Engineer: An aspartate on an acidic helix of acyl carrier protein lies at the heart of this site, touched by both chains of an antibody Fv.

The target sequence is: MSENEIIERLEKIVRPYVQREDGLNDFKEETDFLKDLEINSANLVDVILDVEDEFNIEIDNTSMEGMLTVGDAKEIIQRKMGTH

The starting Fv is: VH: QVQLVESGGGVVRPGRSLRLSCAASGFTLSRGSMNWVRQAPGKGLEWVAYIGRRPSKKYYRDSVKGRFTISRDDSKNTLYLQMNSLRTEDTAVYYCARLRSGRFLLWDPDYNVYVWGLGTTVTVSS VL: DIVMTQSPLSLSVTPGEPASISCRSSQSLVNNDGTSKLDWYLQKPGHSPQLLIYLGSNRFSGVPDRFSGSGSGTEYTLKISRVEAEDVGVYYCMQRINHRYTFGQGTKLEIK

The two are predicted to dock like this:
Amino acid sequence: MSENEIIERLEKIVRPYVQREDGLNDFKEETDFLKDLEINSANLVDVILDVEDEFNIEIDNTSMEGMLTVGDAKEIIQRKMGTH
Amino acid sequence: QVQLVESGGGVVRPGRSLRLSCAASGFTLSRGSMNWVRQAPGKGLEWVAYIGRRPSKKYYRDSVKGRFTISRDDSKNTLYLQMNSLRTEDTAVYYCARLRSGRFLLWDPDYNVYVWGLGTTVTVSS
Amino acid sequence: DIVMTQSPLSLSVTPGEPASISCRSSQSLVNNDGTSKLDWYLQKPGHSPQLLIYLGSNRFSGVPDRFSGSGSGTEYTLKISRVEAEDVGVYYCMQRINHRYTFGQGTKLEIK
């Protein structure tokens, strides 16, 4: 799965939780979930659950704590995905 | 108590339809993915279908694709399997189950559930 | 789909003796961080399956420590260090590296 496809799926996952919609105009690896999108920190758990389901992965607490940007999420997804 | 209880099984002729229900208690179905797994008499376990947190995320074993539909009603905390065009090879005990997740998000007991239902028997014979 | 092959399919064990069950997959079950997407279940006679081992080697809560899982890649092993009467049933490996899960054929464990 390409990096672009992962980022596209991430945008769809986070969109329901975004409070600052203009942060989606330039959705890129540097985009911060809390600062740029203003996603409620309690709703970051829902983002993680949706990511786990979308990619069929298990995100551990350490990975969750380090997931601040779209790029962080992409790296976690790439690490946790299987070869296919 | 965390529990899954299936219902809707029965004896039907080939070509007919059945709808299985799976009622969850003690936890929330929508917080994770759900599966149907079946077991023919004297045979092993066979995965049938998967539904994700998002209803559009559905997968089926090839032998049932196009005939079976997995669905979920979150307001009733209930999982369903609509089985159309039933064949004799669909004869089995059908289980609903939560097969993934839980170990990484232990802070929410509704989320950290691995559980199988009691099973409901479907017999397709002429 | 990924084919899961268990060996042996039947096992007869004297109480107190060890048992070992193998599971081979047609493709690697290891994700990019080295985690094996392979679980072990026990179905006791007349019961629904229950989780024993998840993600290759992690014992599920409440499972006795006489059960252990090991392996990586395409080859996995479930070991029971000392078989007890309550361990009777059918053991299954299951892969979940993708959304289309598959089970091994099952290994029936009986007491001699």
């Amino acid at each position: 799965m390409s990096e672009n496809e992962i980022i596209e799926r991430l945008e769809k996952i986070v969109r329901p939780y975004v409070q600052r919609e203009d942060g989606l105009n330039d959705f890129k690896e540097e985009t911060d979930f809390l600062k740029d999108l203003e996603i409620n920190s309690a709703n970051l758990v829902d983002v993680i659950l949706d990511v786990e389901d979308e990619f069929n992965i298990e995100i551990d607490n350490t990975s969750m704590e380090g997931m601040l940007t779209v790029g962080d999420a992409k790296e976690i997804i790439q690490r946790k995905m299987g070869t296919h | 108590q965390v529990q899954l209880v299936e219902s809707g099984g029965g004896v039907v002729r080939p070509g007919r339809s059945l709808r299985l229900s799976c009622a969850a208690s003690g936890f929330t179905l929508s917080r994770g993915s759900m599966n149907w797994v079946r077991q023919a008499p004297g045979k092993g376990l066979e995965w049938v279908a998967y539904i994700g947190r998002r209803p559009s995320k559905k997968y089926y074993r090839d032998s049932v694709k196009g005939r079976f539909t997995i669905s979920r009603d979150d307001s009733k905390n209930t999982l369903y399997l609509q089985m159309n065009s039933l064949r004799t090879e669909d004869t089995a005990v059908y289980y609903c189950a939560r097969l993934r997740s839980g170990r990484f998000l232990l802070w929410d007991p509704d989320y950290n559930v691995y559980v199988w239902g009691l099973g409901t028997t479907v017999t397709v014979s002429s | 789909d990924i084919v899961m092959t268990q060996s042996p399919l039947s096992l007869s064990v004297t109480p107190g003796e060890p048992a070992s069950i193998s599971c081979r997959s047609s493709q690697s079950l290891v994700n990019n961080d080295g985690t094996s997407k392979l679980d072990w279940y026990l179905q006791k006679p007349g019961h629904s399956p229950q989780l024993l081992i998840y993600l290759g080697s992690n014992r599920f809560s409440g499972v006795p420590d006489r059960f252990s899982g090991s392996g990586s890649g395409t080859e996995y092993t479930l070991k029971i260090s000392r078989v007890e009467a309550e361990d009777v049933g059918v053991y299954y490996c299951m892969q979940r590296i993708n959304h289309r899960y598959t089970f091994g054929q099952g290994t029936k464990l009986e007491i001699k």

Analyst: Every structure and outcome here is a computed view of the interface, and none is a laboratory measurement. Binder residues are marked VH or VL, and numbering runs sequentially along each chain instead of following an antibody scheme.

Engineer: Tell me whether the VH Arg53Lys design gains or loses affinity for the target.

Analyst: It loses predicted affinity. In CDR-H2, the arginine lies against target Leu49, Asp50 and the central aspartate, Asp53. It forms a salt bridge with Asp50, while its backbone hydrogen-bonds to Asp53. The lysine design has no reliable pose to compare. Since both residues are positive, I infer that arginine's reach or broad guanidinium group matters.

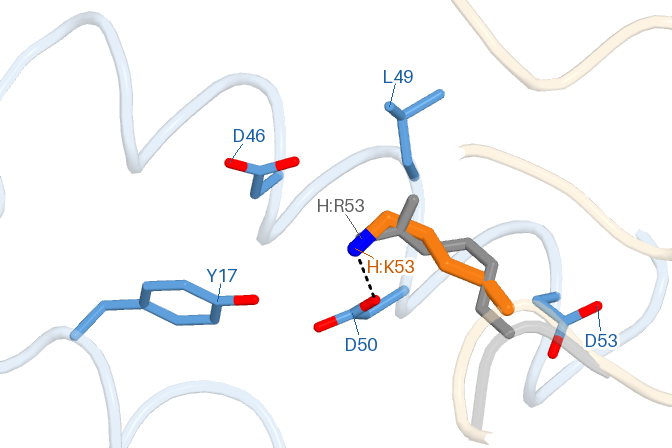
VH Arg53Lys, with the old side chain in gray, the new one in orange, and target Tyr17, Asp46, Leu49, Asp50 and Asp53 in blue. In every panel, a dashed line is a polar contact in that particular model; the text counts only contacts that most of the models share.

Engineer: Is VL Lys37Arg harmful or helpful?

Analyst: Harmful, according to the prediction. This CDR-L1 lysine pairs with target Glu58 and hydrogen-bonds to the backbone of target Asn56. Arginine keeps the charge, but its placement is uncertain, so no new contacts explain the loss. Its bulkier tip may fit this spot poorly.

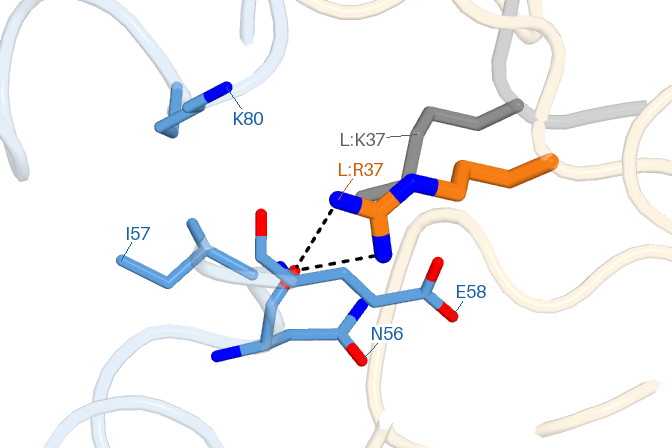
VL Lys37Arg beside target Asn56, Ile57, Glu58 and Lys80.

Engineer: Is the VL Arg96Tyr design going to bind the target worse?

Analyst: Yes, it is expected to bind worse. This CDR-L3 arginine also forms a salt bridge with target Glu58, and its backbone bonds to target Asn56. The tyrosine design yields no trustworthy arrangement. A neutral ring cannot replace the charge pair, which is a plausible cause.

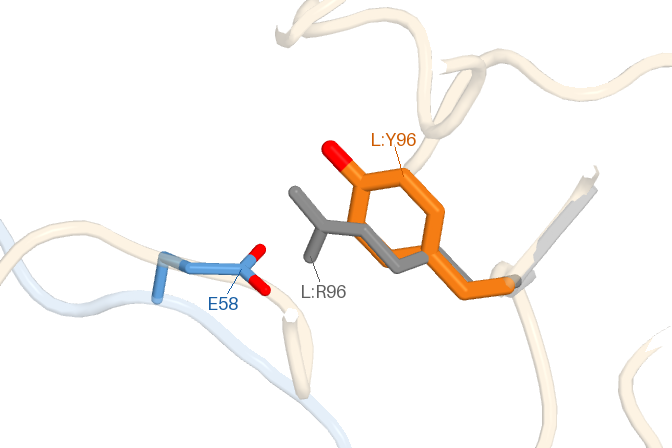
VL Arg96Tyr laid onto the earlier design's pose, with target Glu58.

Engineer: Is VH Arg100Asp predicted to strengthen or weaken binding?

Analyst: It is predicted to weaken it. From CDR-H3, the arginine rests against target Glu52 and pairs with target Asp53. Where the aspartate would settle is unclear, but a negative charge among those acids probably brings repulsion.

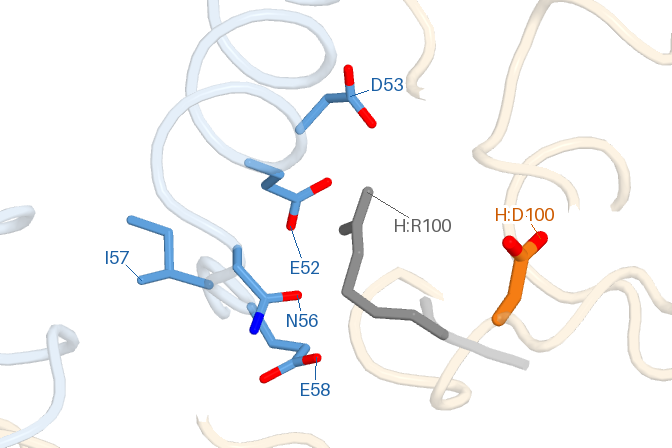
VH Arg100Asp laid onto the earlier design's pose, with target Glu52, Asp53, Asn56, Ile57 and Glu58.

Engineer: Can VH Arg100Asn out-bind the working design?

Analyst: No, its predicted binding falls short. Asparagine adds no negative charge near target Glu52 and Asp53, yet this design also lacks a dependable pose. Repulsion alone therefore seems an incomplete explanation, and losing a long, positive side chain may be costly in itself. The starting sequence remains the working design.

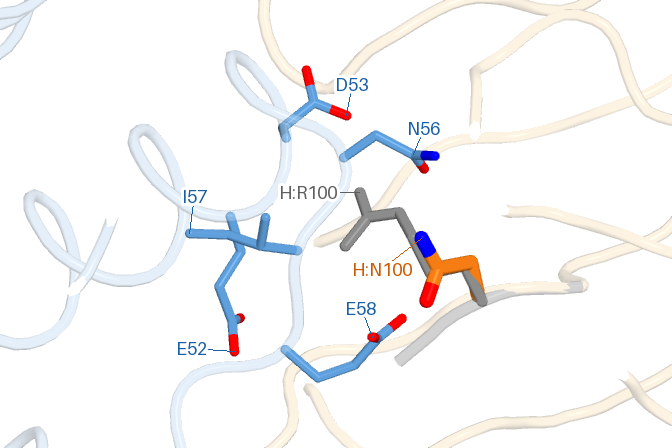
VH Arg100Asn overlaid on the earlier design's pose, near target Glu52, Asp53, Asn56, Ile57 and Glu58.

Engineer: Tell me whether VH Tyr111Leu gains or loses affinity.

Analyst: Neither; computed affinity is about unchanged. The CDR-H3 tyrosine leans on target Leu49, and leucine does the same. That contact appears to need a nonpolar surface more than an aromatic ring. With no gain, the tyrosine stays.

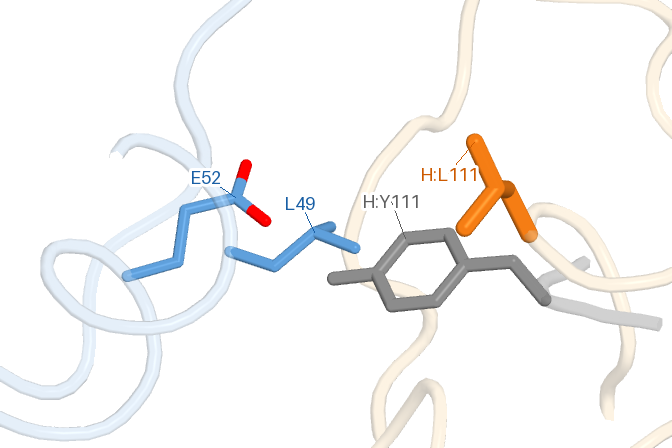
VH Tyr111Leu with target Leu49 and Glu52.

Engineer: Is VL Ile97Tyr harmful or helpful?

Analyst: Helpful, the prediction suggests. In CDR-L3, isoleucine touches only target Gly82. Tyrosine keeps that contact, lies against target His84 and hydrogen-bonds to the backbones of target Thr83 and His84. Its own backbone also bonds to target Asn56.

A longer side chain with a polar tip seems suited to the exposed backbone of the target's tail. That apparently outweighs VH Arg54 losing its bonds to the backbones of target Lys12 and Ile13. The edit joins the working design.

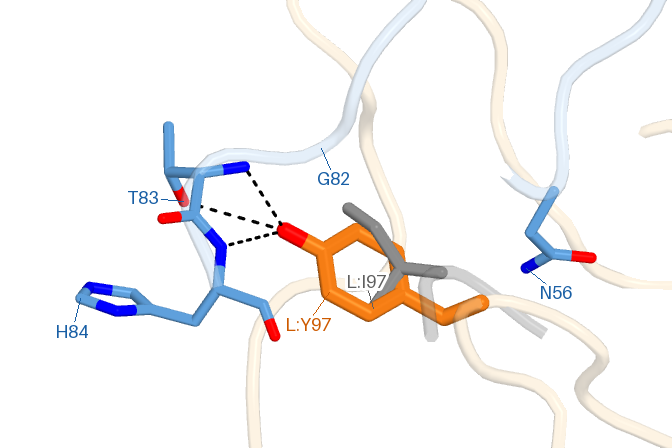
VL Ile97Tyr with target Asn56, Gly82, Thr83 and His84.

Engineer: Is VH Tyr50Asn going to make binding worse?

Analyst: Yes, modelled binding is worse. The CDR-H2 tyrosine hydrogen-bonds to target Asp53, whereas asparagine makes no lasting contact with the target, probably because it is too short. VH Arg54 regains its bond to the backbone of target Ile13, but that does not seem to compensate. The tyrosine stays.

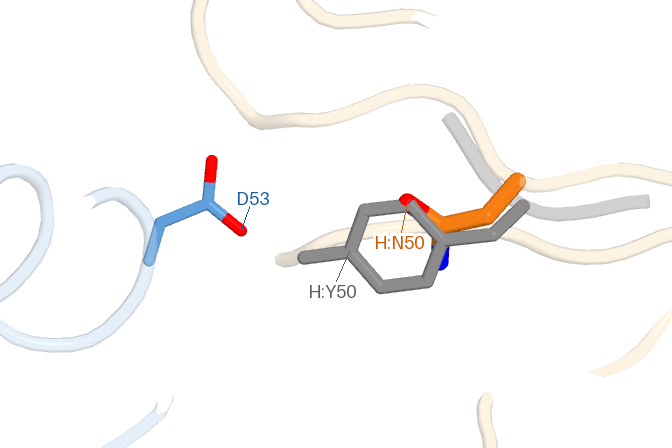
VH Tyr50Asn with target Asp53.

Engineer: Is VL Asn31Glu predicted to strengthen or weaken binding?

Analyst: Predicted to weaken it. This CDR-L1 asparagine sits against target Lys80 and hydrogen-bonds to its backbone. An acid near a lysine sounds attractive, but glutamate is longer and lacks the amide's hydrogen-bond donor. Either difference could matter, though the new pose is too uncertain to tell. The edit is dropped.

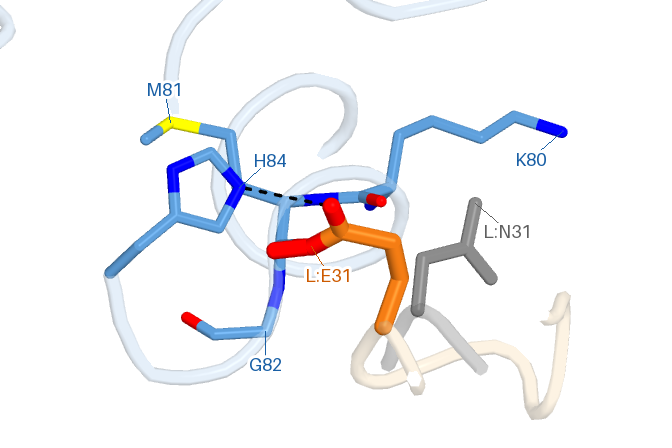
VL Asn31Glu with target Lys80, Met81, Gly82 and His84.

Engineer: Can VL Asp33Glu out-bind the working design?

Analyst: Yes, and by a large predicted margin. The CDR-L1 aspartate already rests on target Arg79, shares a backbone-to-backbone hydrogen bond with it and forms a salt bridge with target Lys80. Glutamate keeps all of this and adds a salt bridge to Arg79. Its extra methylene presumably brings both basic side chains within reach.

Elsewhere, VH Arg100 and VL Tyr101 gain contacts with target Asn56, and VH Phe104 with target Ile59, while VL Tyr97 loses its backbone bond to Asn56. The edit is carried forward alongside VL Ile97Tyr.

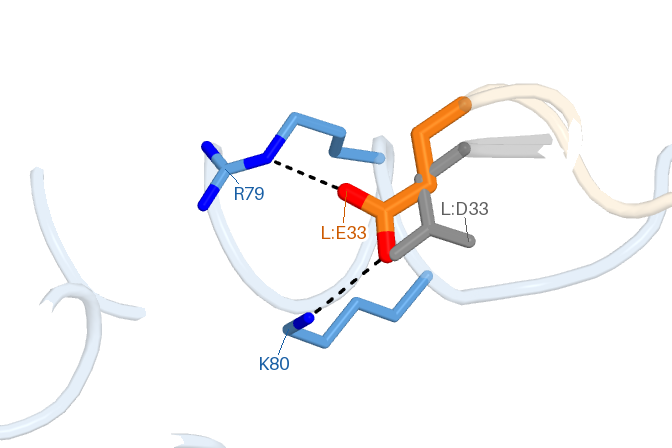
VL Asp33Glu with target Arg79 and Lys80.

Engineer: Tell me whether VH Phe104Thr gains or loses affinity.

Analyst: It loses affinity in the prediction. In the working design, this CDR-H3 phenylalanine nestles among target Val45, Ile48, Leu49, Glu52, Ile59, Asp60, Asn61 and Met64, and bonds backbone to backbone with Ile59. Threonine offers only a hydrogen bond to Asn61. A small polar residue likely leaves this largely hydrophobic patch unfilled, so phenylalanine stays.

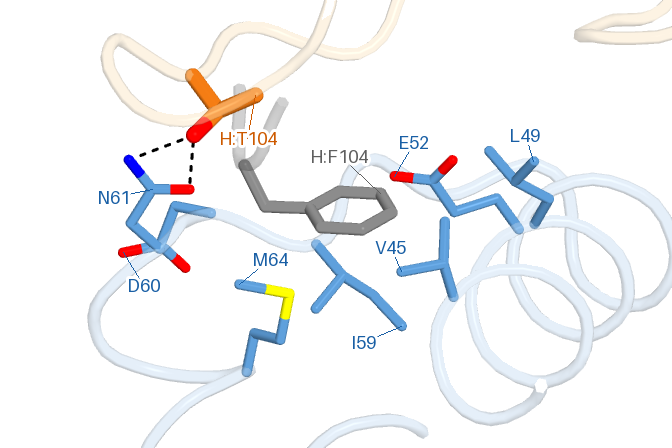
VH Phe104Thr with target Val45, Leu49, Glu52, Ile59, Asp60, Asn61 and Met64.

Engineer: Is VH Lys57Leu harmful or helpful?

Analyst: Helpful, as modelled. The CDR-H2 lysine forms a salt bridge with target Glu54 but also sits near the positive charge of target Arg9. Leucine gives up the bridge and rests against target Asp53 and Glu54. Meanwhile, VH Arg54 takes over the pairing with Glu54 and gains contact with target Asp50.

The likely benefit is that a repulsion disappears while the target's acid keeps a partner. This edit enters the working design.

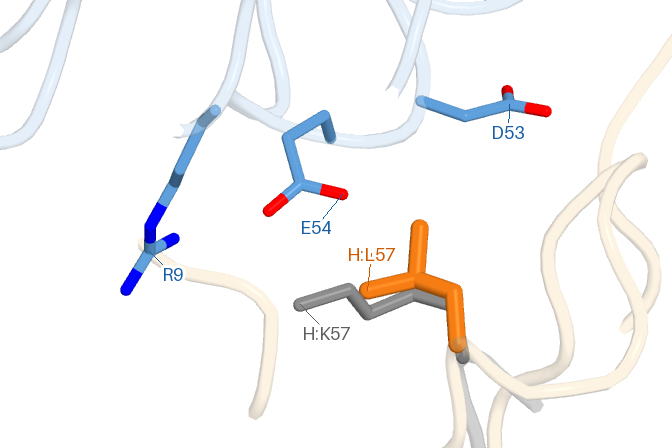
VH Lys57Leu with target Arg9, Asp53 and Glu54.

Engineer: Is the VH Arg53His design going to bind worse?

Analyst: Yes, it is predicted to bind far worse. The arginine now forms salt bridges with target Asp46 and Asp50 and hydrogen-bonds to the backbone of Asp46. Histidine keeps only the contact with target Leu49 and the bond from its own backbone to target Asp53. VH Arg54 and VH Leu57 also lose their packing against target Asp50 and Glu54, respectively.

VH Tyr50 shifts its bond from the backbone to the side chain of target Asp53, and the VH Leu105 backbone gains one to target Asn61, without rescuing the design. Histidine is shorter and mostly neutral. Together with the lysine result, that suggests this position needs both arginine's charge and its shape.

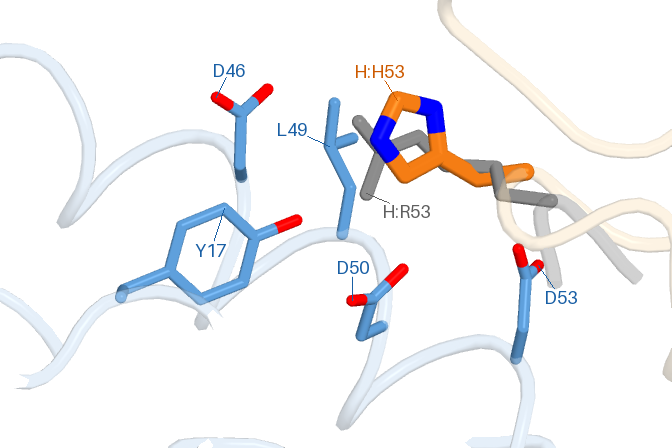
VH Arg53His with target Tyr17, Asp46, Leu49, Asp50 and Asp53.

Engineer: Is VH Arg100Lys predicted to strengthen or weaken binding?

Analyst: Neither; predicted binding stays about the same. Arginine lies against target Glu52 and Glu58 and pairs with target Asp53. Lysine still touches Glu52, but trades the other contacts for hydrogen bonds to the backbones of target Glu52 and Ile57. VH Phe104 also loses contact with target Ile59.

Given the aspartate and asparagine results, a long, positive side chain seems to matter more here than that particular salt bridge. Arginine stays.

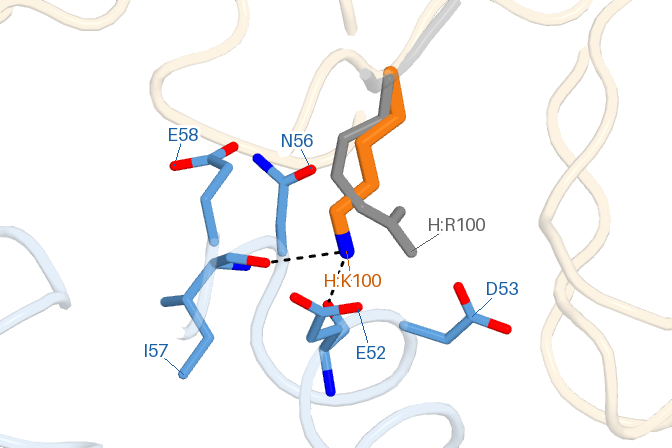
VH Arg100Lys with target Glu52, Asp53, Asn56, Ile57 and Glu58.

Engineer: Can VH Ser33Ala out-bind the working design?

Analyst: No, the prediction is roughly a tie. This CDR-H1 serine only grazes target Asp53, as does alanine, so the hydroxyl probably contributes little. The edit is not kept.

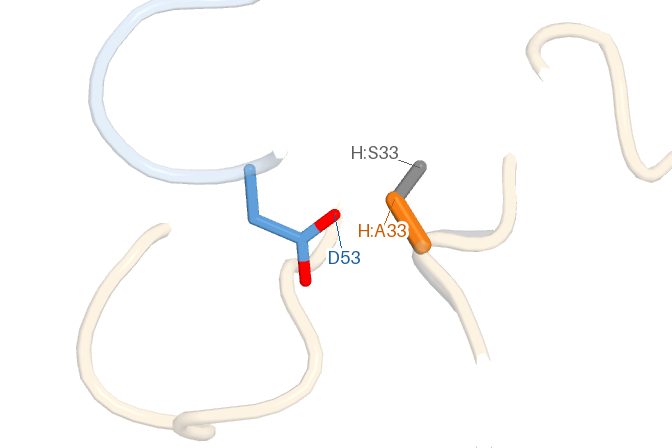
VH Ser33Ala with target Asp53.

Engineer: Which design comes out best overall?

Analyst: The one combining VL Ile97Tyr, VL Asp33Glu and VH Lys57Leu. It is predicted to bind far better than the start, and its interface is modelled with confidence.

Its sequence is: VH: QVQLVESGGGVVRPGRSLRLSCAASGFTLSRGSMNWVRQAPGKGLEWVAYIGRRPSLKYYRDSVKGRFTISRDDSKNTLYLQMNSLRTEDTAVYYCARLRSGRFLLWDPDYNVYVWGLGTTVTVSS VL: DIVMTQSPLSLSVTPGEPASISCRSSQSLVNNEGTSKLDWYLQKPGHSPQLLIYLGSNRFSGVPDRFSGSGSGTEYTLKISRVEAEDVGVYYCMQRYNHRYTFGQGTKLEIK

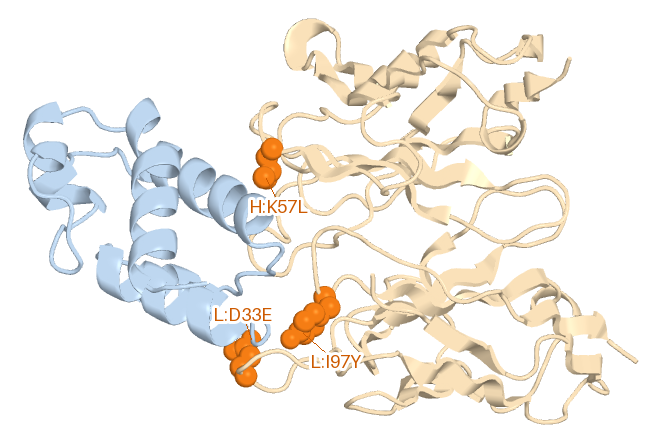
The whole final complex, with the target in pale blue, the binder in pale orange and the side chains that differ from the start as orange spheres.

Engineer: What does this target want from a binder?

Analyst: The predictions favor positive side chains along its acidic stretch. That means arginine at VH 53 for target Asp46 and Asp50, arginine or lysine at VH 100 near target Glu52 and Asp53, and VL Lys37 and VL Arg96 for target Glu58. They also favor the large nonpolar ring of VH Phe104 in the hydrophobic patch, the reach of VH Tyr50 toward target Asp53, and uncharged leucine at VH 57, where lysine approaches target Arg9.

At the target's C-terminal end, they favor glutamate at VL 33 to span target Arg79 and Lys80, with VL Asn31 and VL Tyr97 bonding to the target's backbone. VH 111 tolerates leucine and VH 33 tolerates alanine.

They argue against shrinking VH Phe104 or VH Tyr50 to small polar residues, removing the charge at VH 53, VH 100 or VL 96, and putting glutamate at VL 31. Swaps that keep the charge need care too, since predicted binding falls with lysine at VH 53 and with arginine at VL 37.